# Reviewing a minibinder against a betaproteobacterial transcriptional regulator

The binder covers a largely helical surface on a transcriptional regulator from Betaproteobacteria. Leucines and lysines line one helix, with a loop at its end and a patch of aromatic side chains alongside. The binder is a helical miniprotein of 71 residues.

Target sequence: MSQSSESVVTASTSTFEKTLLVVLGEASLEKPLLKLAKLMGALGYTVHDVRGGGSWGTRDALWEADRSIELKFICAPDVAHSMANAIIANYAEHFALSLYLSPVEVLRGHKF

Starting binder: MSSPLKNARLKRLAPLLLAIEVLYYRAANGRTSPEIARRYFRRFAEQFETLTPEEQEEFLEFFADDDDDDF

Modelled complex:
């Protein structure tokens, strides 16, 4: 079974390369970011309530006053990067959030 | 059901509008200066004015028909 995309072993199950965008931020961002994701072409999402801290724009008082969430989107690489850039450009200055992108392989590519 | 916006200019506008909604909500609750929301609105209005009438209509109708339950 292959552990990388360059393995010479052919798997019997097709996989598709997509990009995972993870947004960690304040709960007030859930609705706007879900609407933005839909507008930009994401087909689905996952949201989790989380607790966290650090340098991602949260001061202790503001962080303690608000719930934190984690949003996940798996979509085409160009969509994920466009979403990440839009979120950074318009939200990072005044909202507590952190983002990261990760390549992923999915088994049902039309779902993503 | 809403379609993704295809025009790059329309995609740049949506984040501004959605941020404005949150910023006004936070300002109403005393958590953010309302001046921040007004600055975002000015940027949105300036960019919106550069759209053609057809693009303006598409943008406004898209938000009028949006339903978050149908993601």
């Amino acid at each position: 079974m292959s552990q990388s995309s360059e393995s010479v072993v052919t798997a019997s199950t097709s996989t598709f390369e997509k990009t995972l965008l993870v947004v960690l931020g304040e709960a007030s961002l859930e609705k706007p970011l879900l609407k933005l994701a839909k507008l930009m072409g994401a087909l689905g999402y996952t949201v989790h309530d989380v607790r966290g801290g650090g340098s991602w724009g949260t001061r202790d008082a503001l962080w303690e006053a608000d719930r934190s969430i984690e949003l996940k989107f798996i979509c085409a690489p160009d969509v994920a990067h466009s979403m990440a850039n839009a979120i950074i450009a318009n939200y990072a200055e005044h909202f507590a959030l952190s983002l990261y992108l990760s390549p992923v392989e999915v088994l049902r590519g039309h779902k993503f | 059901m809403s379609s993704p916006l295809k025009n790059a200019r329309l995609k740049r506008l949506a984040p501004l509008l959605l941020a404005i909604e949150v910023l006004y909500y936070r300002a109403a609750n005393g958590r953010t200066s309302p001046e921040i929301a007004r600055r975002y609105f000015r940027r949105f209005a300036e960019q919106f004015e550069t759209l053609t009438p057809e693009e303006q209509e598409e943008f406004l109708e898209f938000f009028a028909d949006d339903d978050d339950d149908d993601f």

Every structure here is predicted, and every verdict on binding is computed from those structures rather than measured. Each step makes replacements in the parent, the best design so far. Target residues are labelled as such; all others belong to the binder.

## Step 1: V to A at position 22, Y to W at position 40

V22 rests against target P32 and F95, while Y40 touches target N90 and H94 and hydrogen-bonds to the former's backbone. The variant is predicted to bind worse, so the parent stays. It has no reliable placement on the target, leaving the cause open.

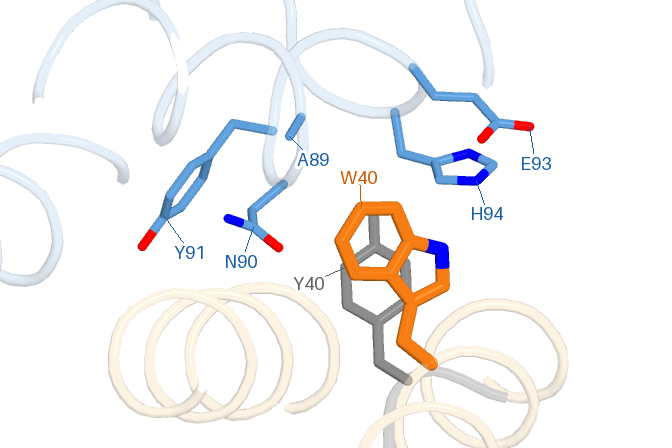
Y to W at position 40 near target N90 and H94, with the old side chain gray, the new one orange and target residues blue. Here and below, any dashes link polar atoms that lie close in one sampled model; the text counts only contacts that most of the models share.

## Step 2: L to F at position 16, R to H at position 26, I to V at position 36

L16 grazes target N90, R26 forms a salt bridge with target E26, and I36 touches target H94. The modelled interaction gets weaker, and the replacements are dropped. The pose is uncertain, but a shorter, mostly neutral histidine probably cannot sustain the salt bridge.

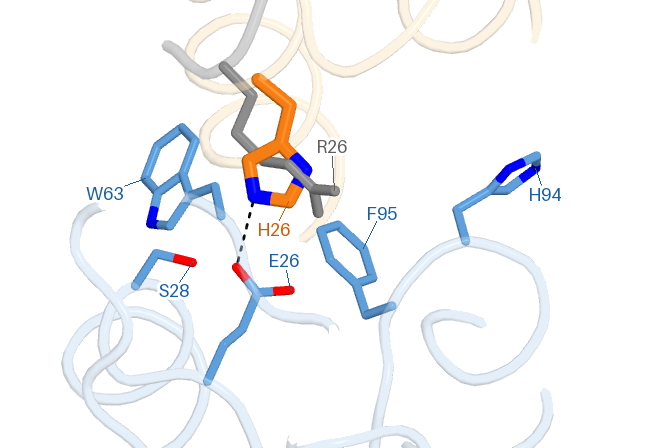
R to H at position 26, with target E26, H94 and F95.

## Step 3: L to A at position 18, D to F at position 66

L18 lies against target P32, K35 and L36, and D66 pairs with target K35. These replacements are predicted to impair binding and are discarded. No dependable pose emerges; losing either hydrophobic bulk or the charge pair could contribute.

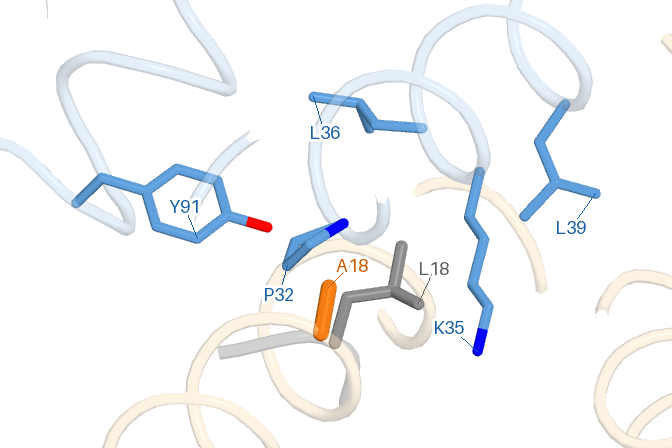
L to A at position 18, with target P32, K35 and L36.

## Step 4: P to D at position 4, D to A at position 70

P4 touches target G41, and D70 only brushes target K38. Predicted binding is about the same, so the parent remains. A70 meets target L34 and Y45, while D4 has no lasting contact and L5 leaves target L39. Gains at one end may offset losses at the other.

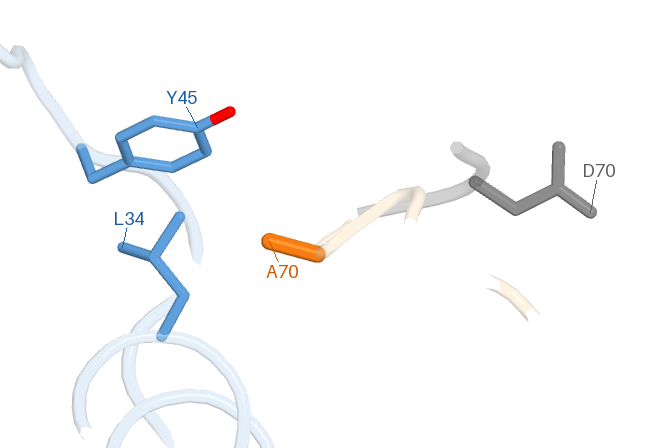
D to A at position 70 near target L34 and Y45, with the old binder overlaid on the new pose.

## Step 5: L to Y at position 5, L to V at position 18

L5 contacts target L39 through packing and a backbone hydrogen bond; L18 covers target P32, K35 and L36. This design is predicted to bind more weakly and is set aside. Its placement is unreliable. Valine may have too little reach, though the tyrosine could equally be responsible.

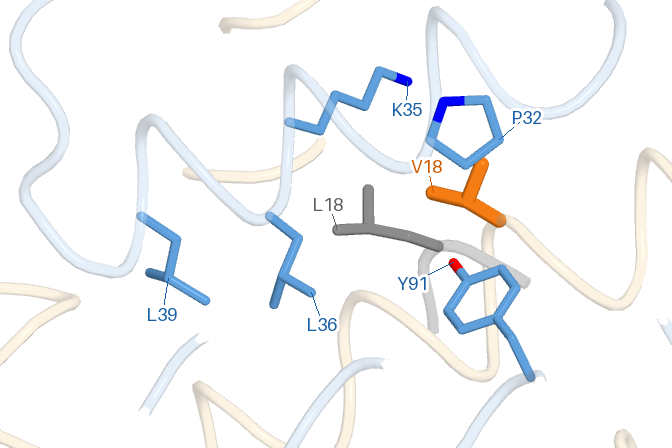
L to V at position 18, with target P32, K35 and L36.

## Step 6: L to V at position 18, F to M at position 71

L18 sits on the target helix, and the terminal F71 nestles among target L34, A37, K38 and the loop from A42 to Y45. The modelled interaction weakens, leaving the parent in place. With no trustworthy pose, the effect of a shorter residue at 18 cannot be separated from that of losing the ring.

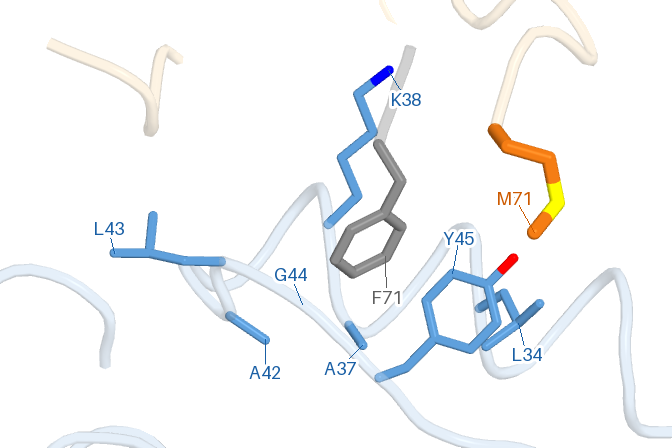
F to M at position 71 near target L34 and Y45, with the variant overlaid on the parent's pose.

## Step 7: P to T at position 4, L to R at position 18

P4 meets target G41, and L18 meets target P32, K35 and L36. Predicted binding hardly changes, and neither replacement is kept. T4 makes no steady contact. R18 still lies against target P32 and K35 despite the like charge of target K31 nearby, suggesting that its long carbon stem can stand in for leucine.

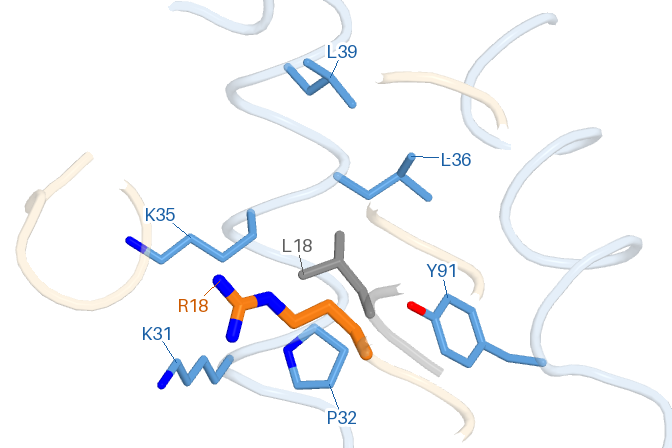
L to R at position 18, with target K31, P32 and K35.

## Step 8: R to K at position 26, D to P at position 70

R26 engages target E26, F95 and the H94 backbone, while D70 skims target K38. The variant is predicted to bind better and becomes the parent. K26 retains just the salt bridge to target E26. P70 settles against target L34 and K35, and its backbone hydrogen-bonds to target K38. Proline may steady the tail, although its contribution is not isolated.

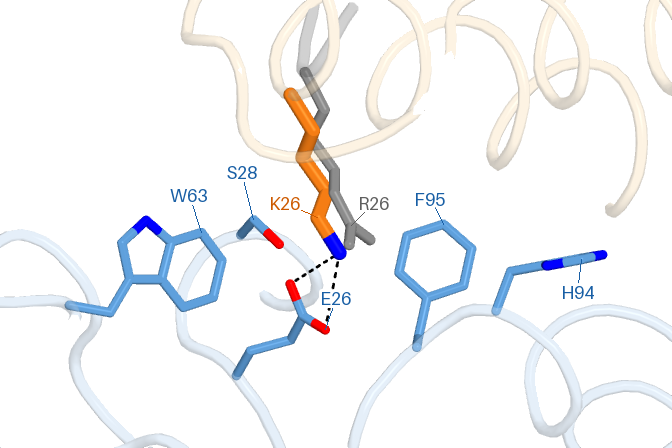
R to K at position 26, with target E26, H94 and F95.

## Step 9: P to Q at position 15, D to L at position 66

P15 touches target L36, N90 and Y91; D66 has no stable partner in this parent. The modelled interaction gets stronger, and both replacements carry forward. Q15 keeps only target L36, but L66 lies across target K35, K38 and L39, and D67 pairs with target K35. Leucine plausibly suits the nonpolar stems of these lysines, and removing proline may relax the binder's second helix.

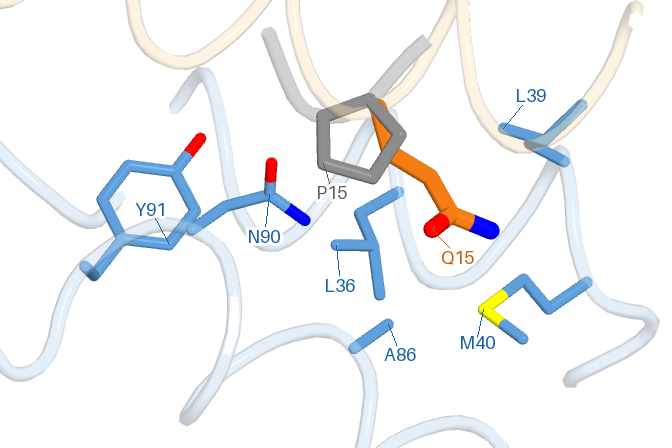
P to Q at position 15, with target L36, N90 and Y91.

## Step 10: P to V at position 4, T to I at position 32, Y to W at position 40

Here P4 and T32 lack steady contacts, and Y40 leans on target H94. Together the replacements are predicted to improve binding, giving a new parent. V4 and I32 remain unengaged, whereas W40 touches target N90 and H94 and hydrogen-bonds to the latter. The broader ring is a plausible contributor, but it also appears in the unsuccessful first step, so context seems to matter.

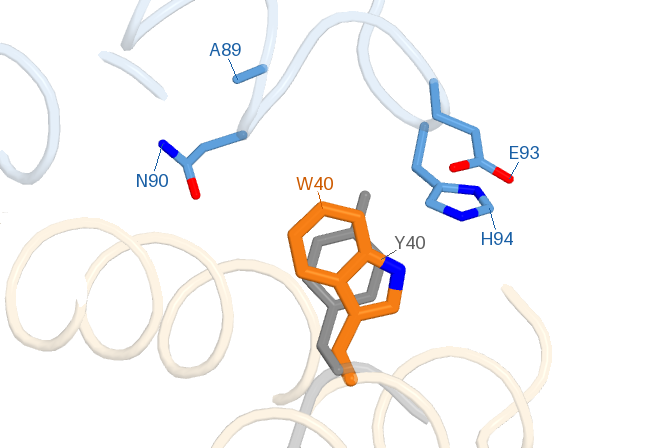
Y to W at position 40, with target N90 and H94.

## Step 11: I to V at position 36, F to Y at position 62

I36 contacts target H94, and F62 contacts target L39. The modelled interaction holds level, and the parent is retained. Both new residues keep the same partners, which suggests room for small changes in size or polarity.

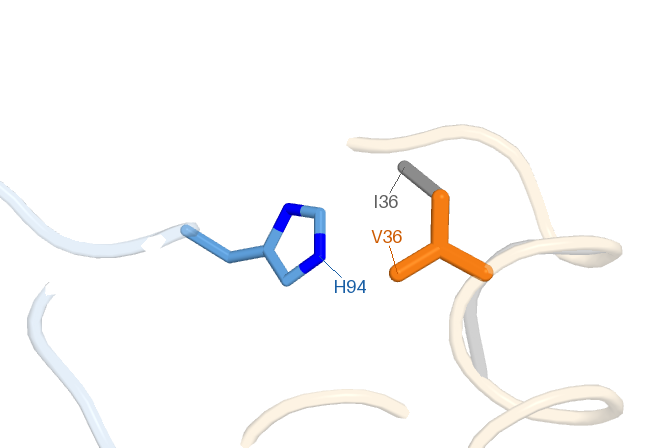
I to V at position 36, with target H94.

## Step 12: A to V at position 19, F to I at position 71

A19 adjoins target N90 and Y91, and F71 fills the site beside the target loop. The variant is predicted to bind about as well and is not adopted. V19 keeps the packing but loses a backbone hydrogen bond to target Y91. I71 holds the loop while releasing target L34 and K38, so an aromatic ring appears dispensable.

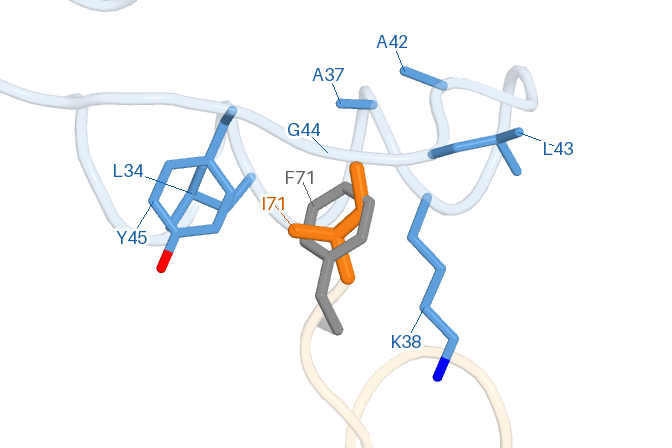
F to I at position 71, with target L34, K38 and Y45.

## Step 13: L to I at position 18, V to A at position 22

L18 now touches target K35 and L36, and V22 touches target S28, P32 and F95. Predicted to bind more tightly, this variant takes over as parent. I18 meets target P32 and K35, A22 keeps target P32 and F95, and E21 gains a salt bridge to target K35. The reshaped helix face may seat better, allowing that charge pair to form.

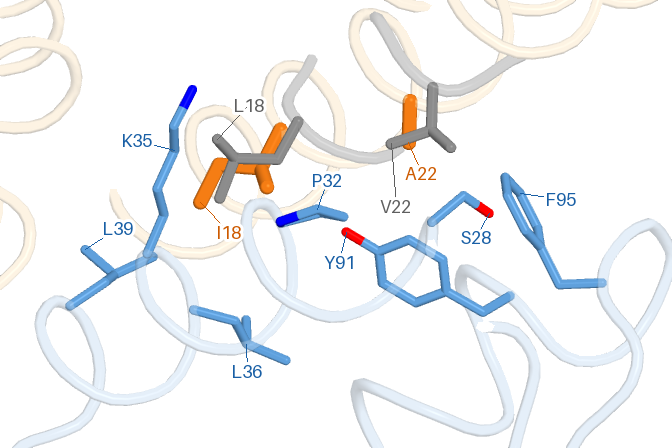
L to I at position 18 and V to A at position 22, with target P32, K35 and F95.

## Step 14: L to S at position 16, I to Q at position 32

L16 and I32 only graze target N90 and H94, respectively. There is little change in predicted binding, so the parent stands. S16 stays marginal, and Q32 hydrogen-bonds to the backbone of target H94. A bond at the rim may simply replace one with water.

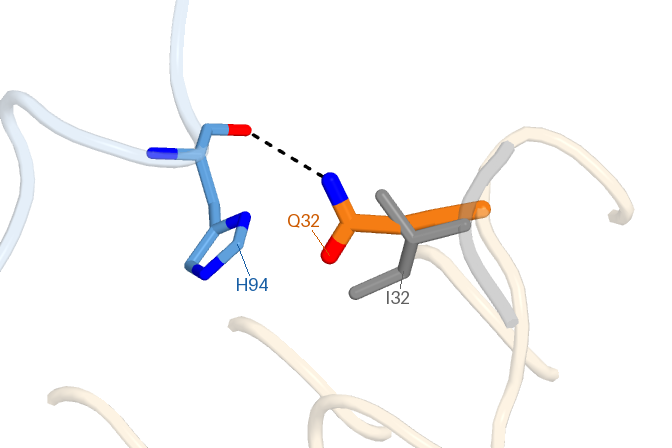
I to Q at position 32, with target H94.

## Step 15: A to F at position 14, A to P at position 22

A14 faces target L39, and A22 faces target P32 and F95. The pair is predicted to impair binding and is dropped. Both positions keep their partners, but contacts elsewhere disappear, including the salt bridge from E21 to target K35. Proline may distort the helix, or phenylalanine may crowd it.

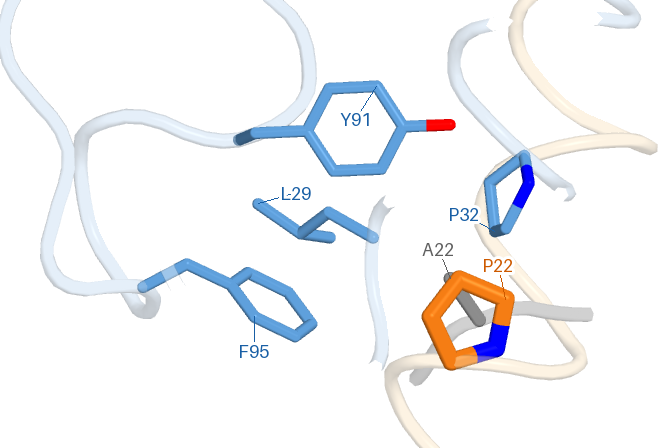
A to P at position 22, with target P32 and F95.

## Step 16: K to E at position 11, Q to R at position 15, L to E at position 16

K11 touches target L39, Q15 touches target L36 and M40, and L16 brushes target N90. Modelled binding is essentially unchanged, and the parent continues. R15 adds target L39 as E11 withdraws from it, and E16 remains peripheral. These positions seem tolerant of charge changes, at least in combination.

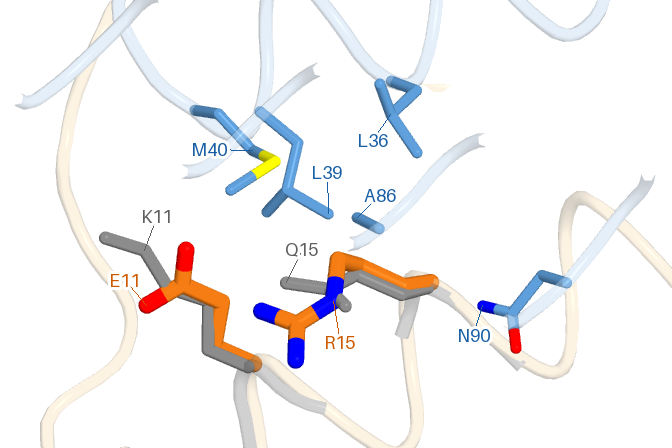
Q to R at position 15 and K to E at position 11, with target L36, L39 and M40.

## Step 17: I to L at position 18, K to R at position 26

I18 contacts target P32 and K35, while K26 engages target E26, H94 and F95. With both starting residues restored, the design is predicted to bind worse and is rejected. R26 reproduces the lysine's contacts, but L18 trades target P32 for target L36, and E21 loses its salt bridge. That points tentatively to position 18.

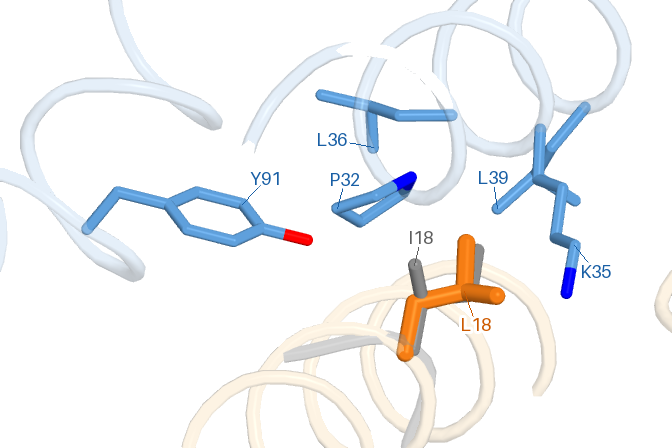
I to L at position 18, with target P32, K35 and L36.

## Step 18: A to D at position 19, F to A at position 71

A19 sits against target N90 and Y91, and F71 spans the site from target L34 to Y45. The modelled interaction gets far weaker, and the parent is kept. No credible pose results. Burying a charge at 19 and emptying the hydrophobic site at 71 could each be costly.

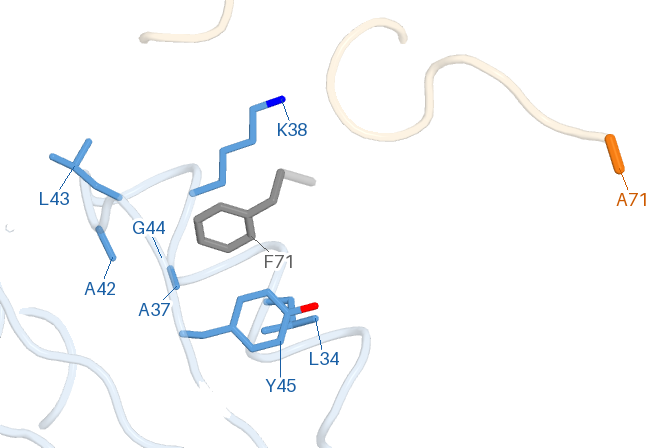
F to A at position 71 near target L34 and Y45, with the variant overlaid on the parent's pose.

## Step 19: A to I at position 19, D to N at position 67

A19 touches target N90 and makes a backbone hydrogen bond to target Y91; D67 pairs with target K35. The variant is predicted to bind more weakly and is not kept. I19 preserves the packing without that bond, N67 offers a hydrogen bond in place of the salt bridge, and W40 leaves target H94. Crowding, lost charge or both may be responsible.

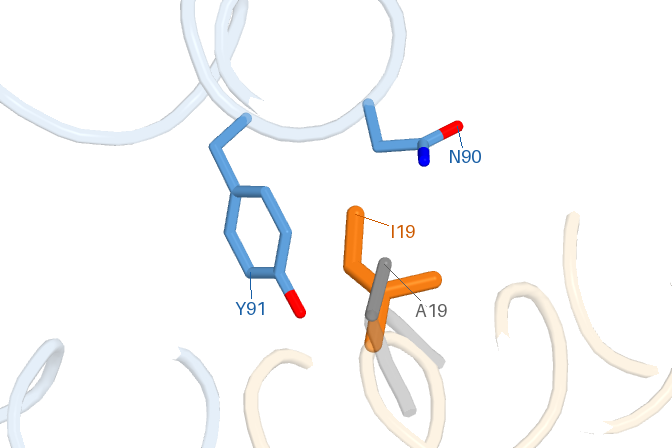
A to I at position 19, with target N90 and Y91.

## The resulting design and what the target wants

The best design comes from step 13 and includes the replacements from steps 8, 9 and 10. It is predicted to bind far better than the start, with a confidently modelled interface.

Final binder: MSSVLKNARLKRLAQLLIAIEALYYKAANGRISPEIARRWFRRFAEQFETLTPEEQEEFLEFFADLDDDPF

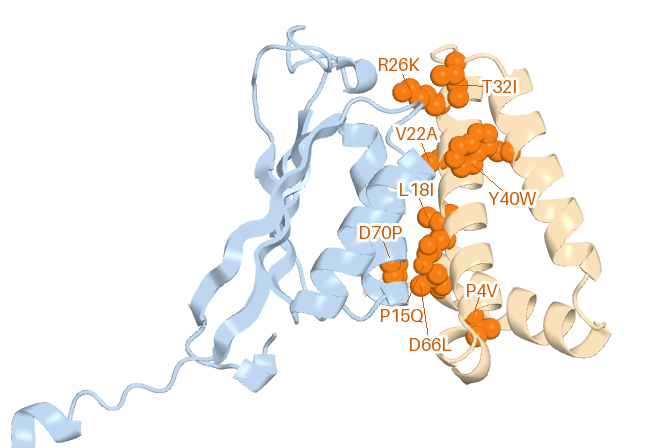
The final complex, with the target pale blue, the binder pale orange and side chains that differ from the start as orange spheres.

Because replacements always come in groups, preferences at single positions are inferences. Along the binder's second helix, the predictions favor a close-fitting nonpolar face: isoleucine at 18 against target P32 and K35, a small residue at 19 against target N90 and Y91, and alanine at 22 against target P32 and F95. In this setting, L23, I36 and a large aromatic at 40 cover target H94.

Near the binder's end, the predictions favor leucine at 66 across the target's lysine stems, proline at 70 on target L34, and a bulky hydrophobic residue at 71 beside the target loop from A42 to Y45. Complementary charges border this packing, with lysine at 26 for target E26 and acids at 21 and 67 for target K35. Positions 4, 16 and 32 appear more permissive.

The predictions disfavor combinations that shorten 18 to alanine or valine, put aspartate or isoleucine at 19, introduce proline at 22, remove the charge at 26 or 67, or cut 71 down to alanine.